Designing a nanobody against a DUF721 domain-containing protein

The target was a DUF721 domain-containing protein from the Bacteria candidate phyla.

Target sequence: MNERMKNWQVVEKWAEIVGDRIAEHTRATGVDSKNLFVEVDNPMWQSQLFLMKESIIKKIKKYSVNIKDIKFHIASSSRSSEEHV

Starting nanobody, numbered sequentially along the chain: QVKLQESGGGLVQPGESLTLSCAVSVRIFDIYLMGWYRQAPGKQREMVASINSDGETGYLDSVKGRFTVSRDNTKNTVKLQMNSLKPEDTAIYYCNAILKVGKNYYVYWGQGTQVTVSS

Folding the sequences together gives this model.
Amino acid sequence: MNERMKNWQVVEKWAEIVGDRIAEHTRATGVDSKNLFVEVDNPMWQSQLFLMKESIIKKIKKYSVNIKDIKFHIASSSRSSEEHV
Amino acid sequence: QVKLQESGGGLVQPGESLTLSCAVSVRIFDIYLMGWYRQAPGKQREMVASINSDGETGYLDSVKGRFTVSRDNTKNTVKLQMNSLKPEDTAIYYCNAILKVGKNYYVYWGQGTQVTVSS
Repeated sequence: MNERMKNWQVVEKWAEIVGDRIAEHTRATGVDSKNLFVEVDNPMWQSQLFLMKESIIKKIKKYSVNIKDIKFHIASSSRSSEEHV
Repeated sequence: QVKLQESGGGLVQPGESLTLSCAVSVRIFDIYLMGWYRQAPGKQREMVASINSDGETGYLDSVKGRFTVSRDNTKNTVKLQMNSLKPEDTAIYYCNAILKVGKNYYVYWGQGTQVTVSS
């Protein structure tokens, strides 16, 4: 399996890699040669996943050794000083 | 209402250090997550460092090994030690706090402090 196919497998297997709880709040949207792009549905999960990034990358290495970083971004446009979930 | 006040920003030379401090108006024990974000002109705000109530930390890859986030529960502050500063670290740095009450969470931001590393 070539490098691009291995990288795309990470996107397809995202829920399997991180588990159902995390997958409920996230969606892998794409990948480049070294970065996985993940949408997150709220700032609390964005911050928690940021703390877990190294652990998730270790799991990703079973599928692709080229992915070195995960870019977490909020799907919504809100960046208020107060926010209810 | 939670209030966050950043301090410690300034103008420095490459390779120098700064310590940012964030004073919090509520007990830091009541805060679920705290962190530091930065925003350079024309760029999206990015998370730089995060710390949870257990003291676990996370960092942006480009600052790992150079920046250290810490919390002082007795002084009710969160600090960001920034070593080996580079021109690309130039940004407004924001303190952030997430309070969890039951199933709800509340997100609070400071006003920001400017960090400028001369090029």

All structures and binding outcomes here were computational predictions, and none was measured.

The first mutant combined S50L and E56K in the nanobody's CDR2. S50 had hydrogen-bonded to target S47 and rested against F50 and L51, while E56 only grazed L51. The predicted effect was positive, and this became the current lead. L50 packed against target S47 and F50, and K56 remained peripheral. Leucine plausibly suited this greasy stretch of helix, although the two substitutions were not tested separately.

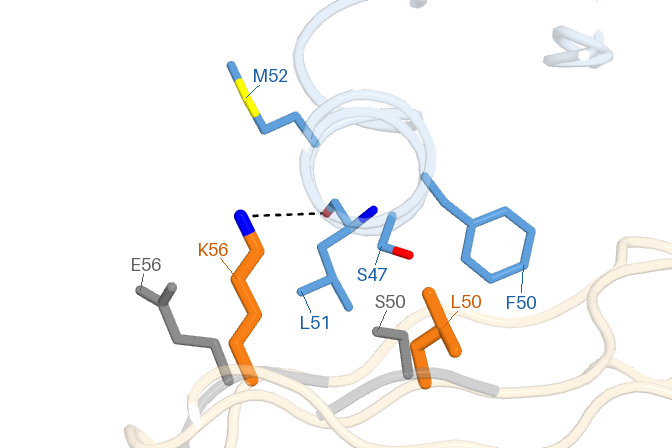
S50L and E56K near target S47, F50, L51 and M52, with old side chains gray, new ones orange and target residues blue. These views use one predicted model apiece and draw its polar contacts as dashes; a bond that most other predictions lack is treated as absent in the text.

F29S and L33Y followed in CDR1. F29 had no consistent contact, and L33 touched target S47. Predicted binding was much stronger, and both were carried forward. S29 stayed off the interface, but Y33 spread across target M44, S47, Q48 and L51. Its broad ring and polar tip probably matched this mixed surface, even though nanobody Y32 lost a hydrogen bond to Q48.

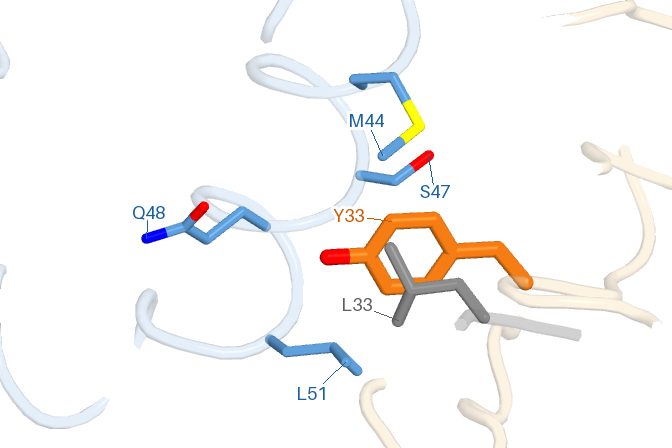
L33Y beside target M44, S47, Q48 and L51.

The next mutant carried K56W and V107H. K56 by then lay against target L51, while V107 in CDR3 touched P43 and formed a backbone hydrogen bond with H84. It was predicted to bind worse and was dropped. The nanobody adopted a different pose, with W56 against target N2 and R4 and H107 bonded to the backbone of T29. Either bulkier side chain might have disfavored the original arrangement.

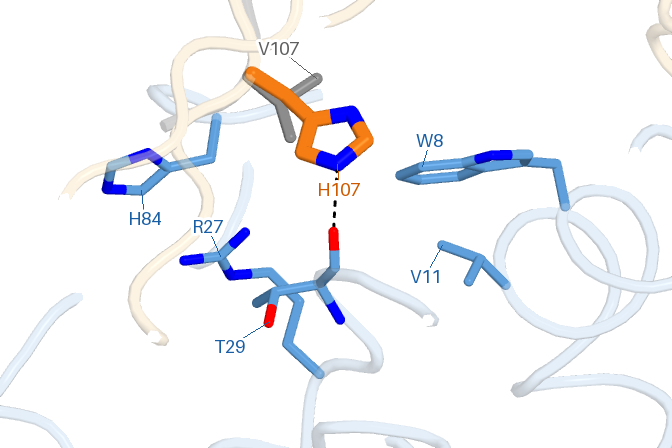
V107H with target W8, V11, R27, T29 and H84, the old binder overlaid on the new pose.

Y33L was paired with Y59A. Y33 covered the target helix from M44 to L51, and Y59 in CDR2 made a backbone hydrogen bond with target K53. The predicted effect was strongly negative, so the current lead stood. L33 reached only S47, and A59 scarcely met F50 and K53. The framework also lost E46's salt bridge to target K71 and D61's contacts with target D69. Removing both rings probably loosened the wider interface.

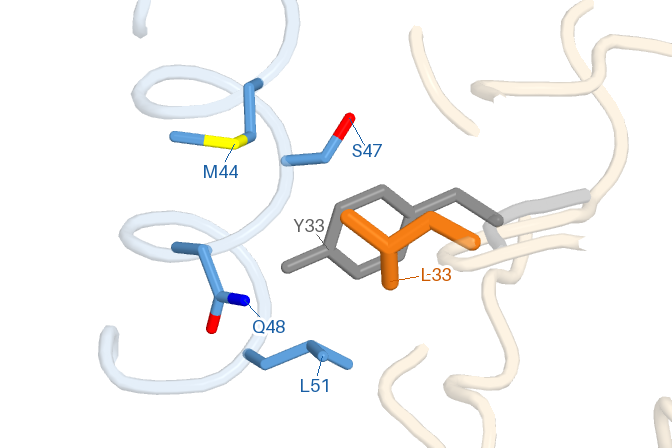
Y33L beside target M44, S47, Q48 and L51.

N52T and Y108H altered a CDR2 residue resting on target L51 and a CDR3 residue resting on H84. Predicted binding was much weaker, and neither was kept. T52 hardly reached L51, H108 had no lasting contact, and polar links to target K53, D69 and K71 disappeared. Losses so far apart suggested that the whole nanobody sat less snugly.

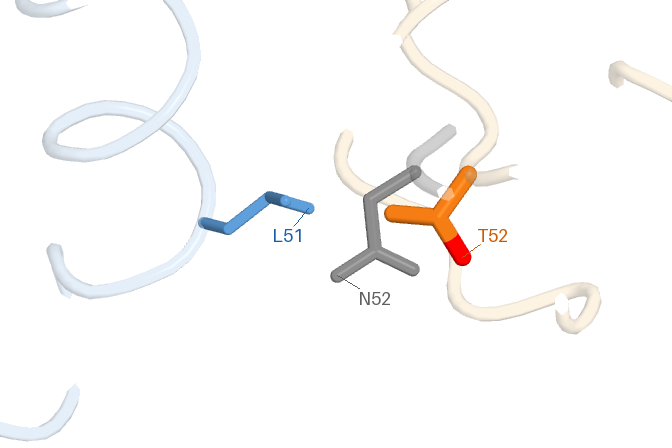
N52T next to target L51.

Another mutant joined Y59N with Y108L, replacing the tyrosines that met target K53 and H84. It was predicted to bind worse and was set aside. N59 preserved the backbone bond to K53, but L108 lost H84, and nanobody Y105 came away from target N42. Keeping that backbone bond was apparently not enough.

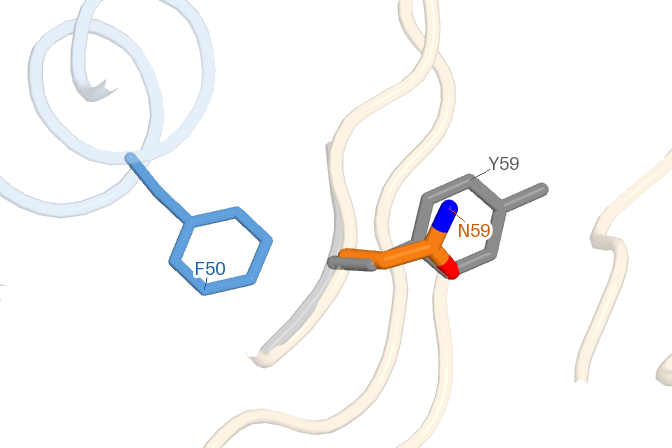
Y59N near target F50.

Y59W came with Y105F. Y59 bonded to target K53, and Y105 in CDR3 lay over N42, P43 and M44. The predicted effect was negative, leaving the current lead in place. W59 kept the backbone bond, while F105 retained M44 but exchanged N42 and P43 for V85. The missing hydroxyl may have changed how the ring sat, though tryptophan could also have contributed.

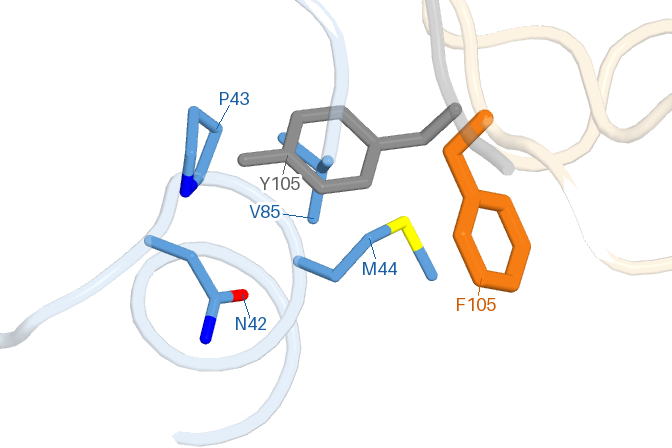
Y105F among target N42, P43, M44 and V85.

Y33K and K56F changed the tyrosine spanning target M44, S47, Q48 and L51 and the lysine beside L51. This mutant was predicted to bind far worse and was discarded. No reliable pose emerged, so new contacts could not be read. A flexible, charged lysine was plausibly a poor replacement for a ring lying on methionine and leucine.

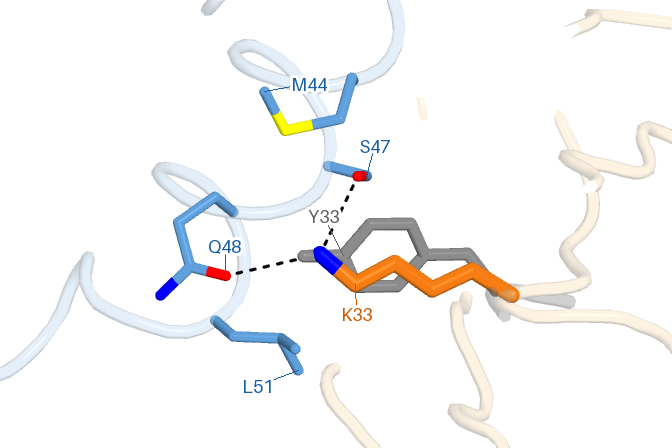
Y33K with target M44, S47, Q48 and L51.

L50D and G58L were both in CDR2, where L50 now packed against target S47, F50 and L51, and G58 just brushed F50 and L51. Predicted binding was much weaker, and the pair was rejected. The complex could not be modelled with confidence. Burying aspartate against hydrophobic residues would be costly, and leucine might not have fitted in place of glycine.

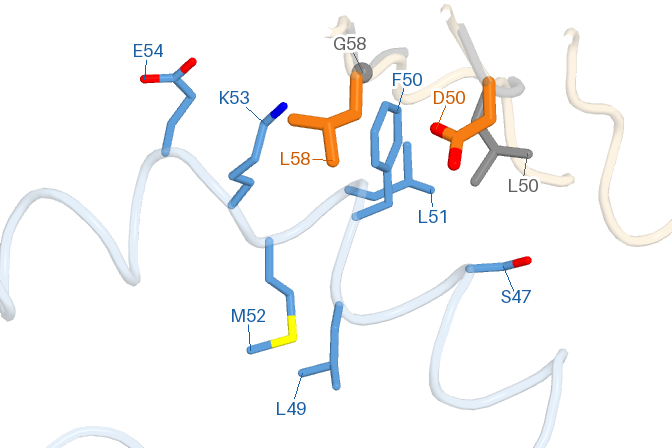
L50D and G58L overlaid on the earlier pose, beside target S47 and L49 through E54.

In CDR3, I98L was combined with Y108L. I98 touched target P43 and M44, and Y108 touched H84. The predicted effect was about neutral, and the current lead was retained. L98 kept the same partners, while L108 only skimmed target E83 and V85. The ring at 108 thus seemed dispensable here, hinting that Y59N had caused the earlier decline with Y108L, unless I98L compensated.

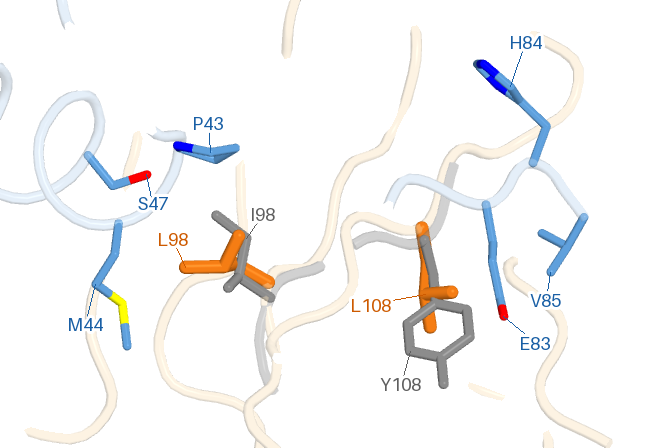
I98L and Y108L with target P43, M44, S47, E83, H84 and V85.

T57K and I98F came next. T57 in CDR2 made only a glancing contact with target L51, and I98 sat on P43 and M44. Predicted binding was far weaker, so neither went forward. Both new residues had the same partners as the old ones, leaving the drop unexplained by contacts. Crowding by phenylalanine was one possibility.

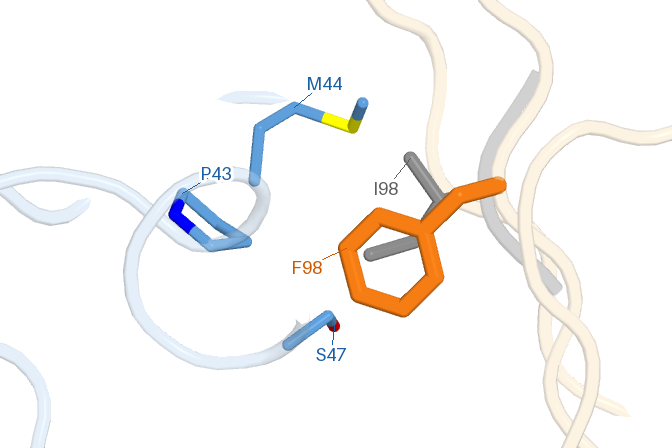
I98F near target P43, M44 and S47.

Y33W and Y105D replaced two tyrosines that shared target M44, one extending toward L51 and the other toward N42. The predicted effect was strongly negative, and the current lead was unchanged. There was no trustworthy pose to inspect. Tryptophan may have been too large, and aspartate offered charge where a ring had covered proline and methionine.

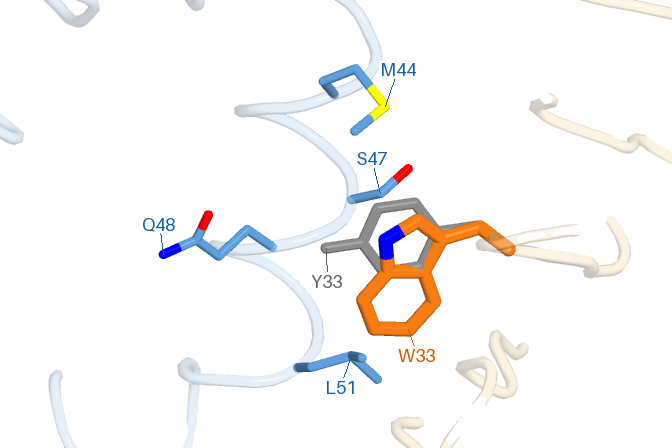
Y33W overlaid on the earlier pose, with target M44, S47, Q48 and L51.

Y33W was then paired with Y105F, changing the same two tyrosines around target M44. This mutant was also predicted to bind much worse and was not kept. Again the pose was unresolved. Since Y105F had appeared in a milder loss with a defined pose, suspicion fell mainly on tryptophan at 33.

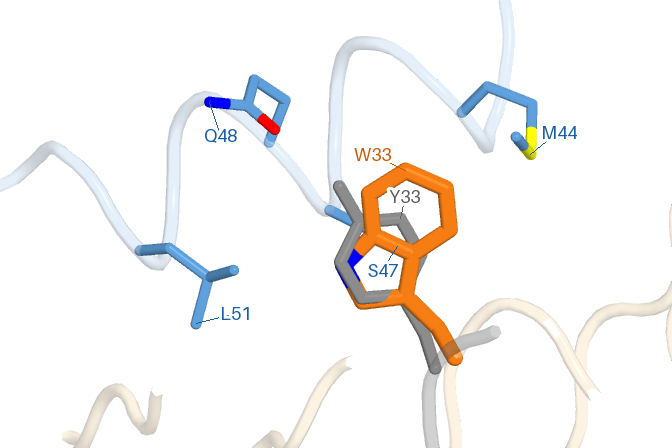
Y33W alongside target M44, S47, Q48 and L51.

M34L in CDR1 and K103S in CDR3 changed residues with no persistent target contact. The mutant was predicted to bind better and became the current lead. Neither L34 nor S103 engaged the target, so contacts did not explain the gain. An indirect effect on loop shape or charge was possible.

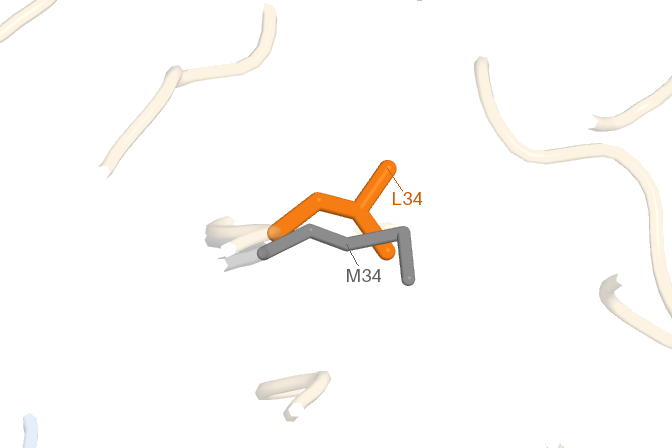
M34L, with no target residue close enough to be drawn.

Y105H and V107L followed. Y105 covered target N42, P43 and M44, while V107 packed against P43 and E83 and paired its backbone with E82 and H84. Predicted binding was weaker, and both were dropped. H105 held only M44, L107 lost the backbone bonds and barely reached P43 and E82, and nanobody Y108 left H84. Leucine, which favors strands less than valine, may have disturbed the pairing.

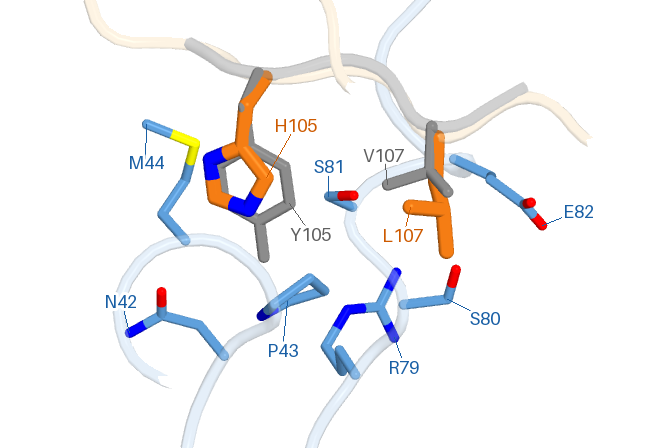
Y105H and V107L with target N42, P43, M44 and R79 through E82.

Y33L returned alongside V107I. Y33 lay along target M44 to L51, and V107 paired with the E82 to H84 strand. The predicted effect was strongly negative, so the current lead stayed. I107, beta-branched like valine, preserved all of valine's contacts. L33 kept S47 and L51 but lost M44 and Q48, and nanobody I98 lost target P43. The missing tyrosine was the likelier cause, despite Y32 regaining its bond to target Q48.

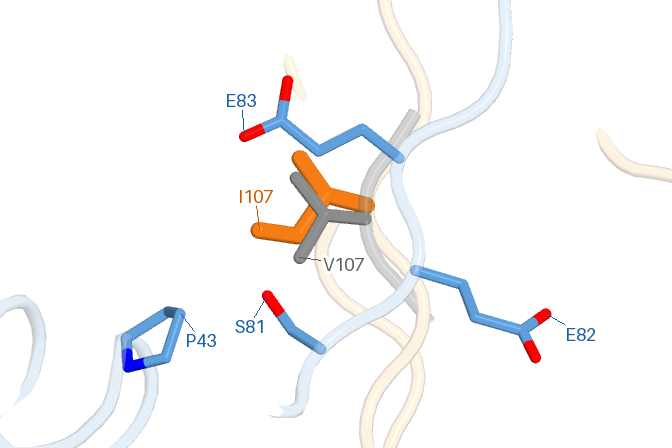
V107I beside target P43, S81, E82 and E83.

Y33N and K56N replaced the ring over target M44, S47, Q48 and L51 and a lysine that now only grazed L51. This mutant was predicted to bind far worse and was rejected. N56 remained marginal, while N33 touched and hydrogen-bonded to S47 alone. That bond apparently could not make up for the ring's broad coverage.

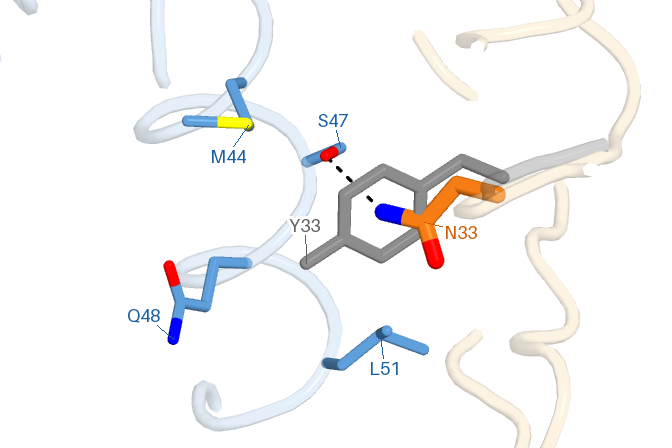
Y33N near target M44, S47, Q48 and L51.

The best design overall carried F29S, L33Y, M34L, S50L, E56K and K103S. Its predicted binding was much stronger than the starting nanobody's, and its interface was modelled with confidence.

Final sequence: QVKLQESGGGLVQPGESLTLSCAVSVRISDIYYLGWYRQAPGKQREMVALINSDGKTGYLDSVKGRFTVSRDNTKNTVKLQMNSLKPEDTAIYYCNAILKVGSNYYVYWGQGTQVTVSS

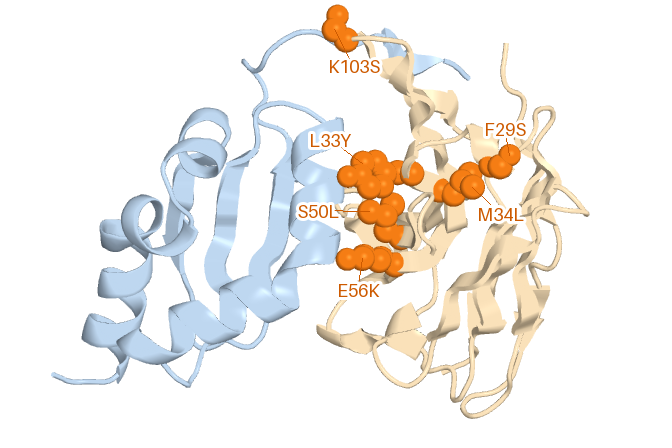
The final complex, with the target pale blue, the nanobody pale orange and side chains that differ from the start as orange spheres.

The predictions favored a binder that covered the target helix from P43 to L51 with closely fitting, largely nonpolar side chains. Tyrosine at nanobody position 33 stood out, since every mutant with leucine, lysine, tryptophan or asparagine there was predicted to bind much worse, although each carried another substitution. Leucine at 50 suited target F50 and L51, with N52 alongside. Target P43 and M44 were well served by isoleucine or leucine at 98 and tyrosine at 105.

Around this core, the models favored a beta-branched residue at nanobody position 107, pairing with the target's E82 to H84 strand, and tyrosine at 59 beside target K53. Framework K64 added a salt bridge to target E54, while position 108 appeared more forgiving. The predictions argued against charges at nanobody positions 33, 50 and 105, bulkier rings at 33 and 98, and giving up broad packing for a local hydrogen bond.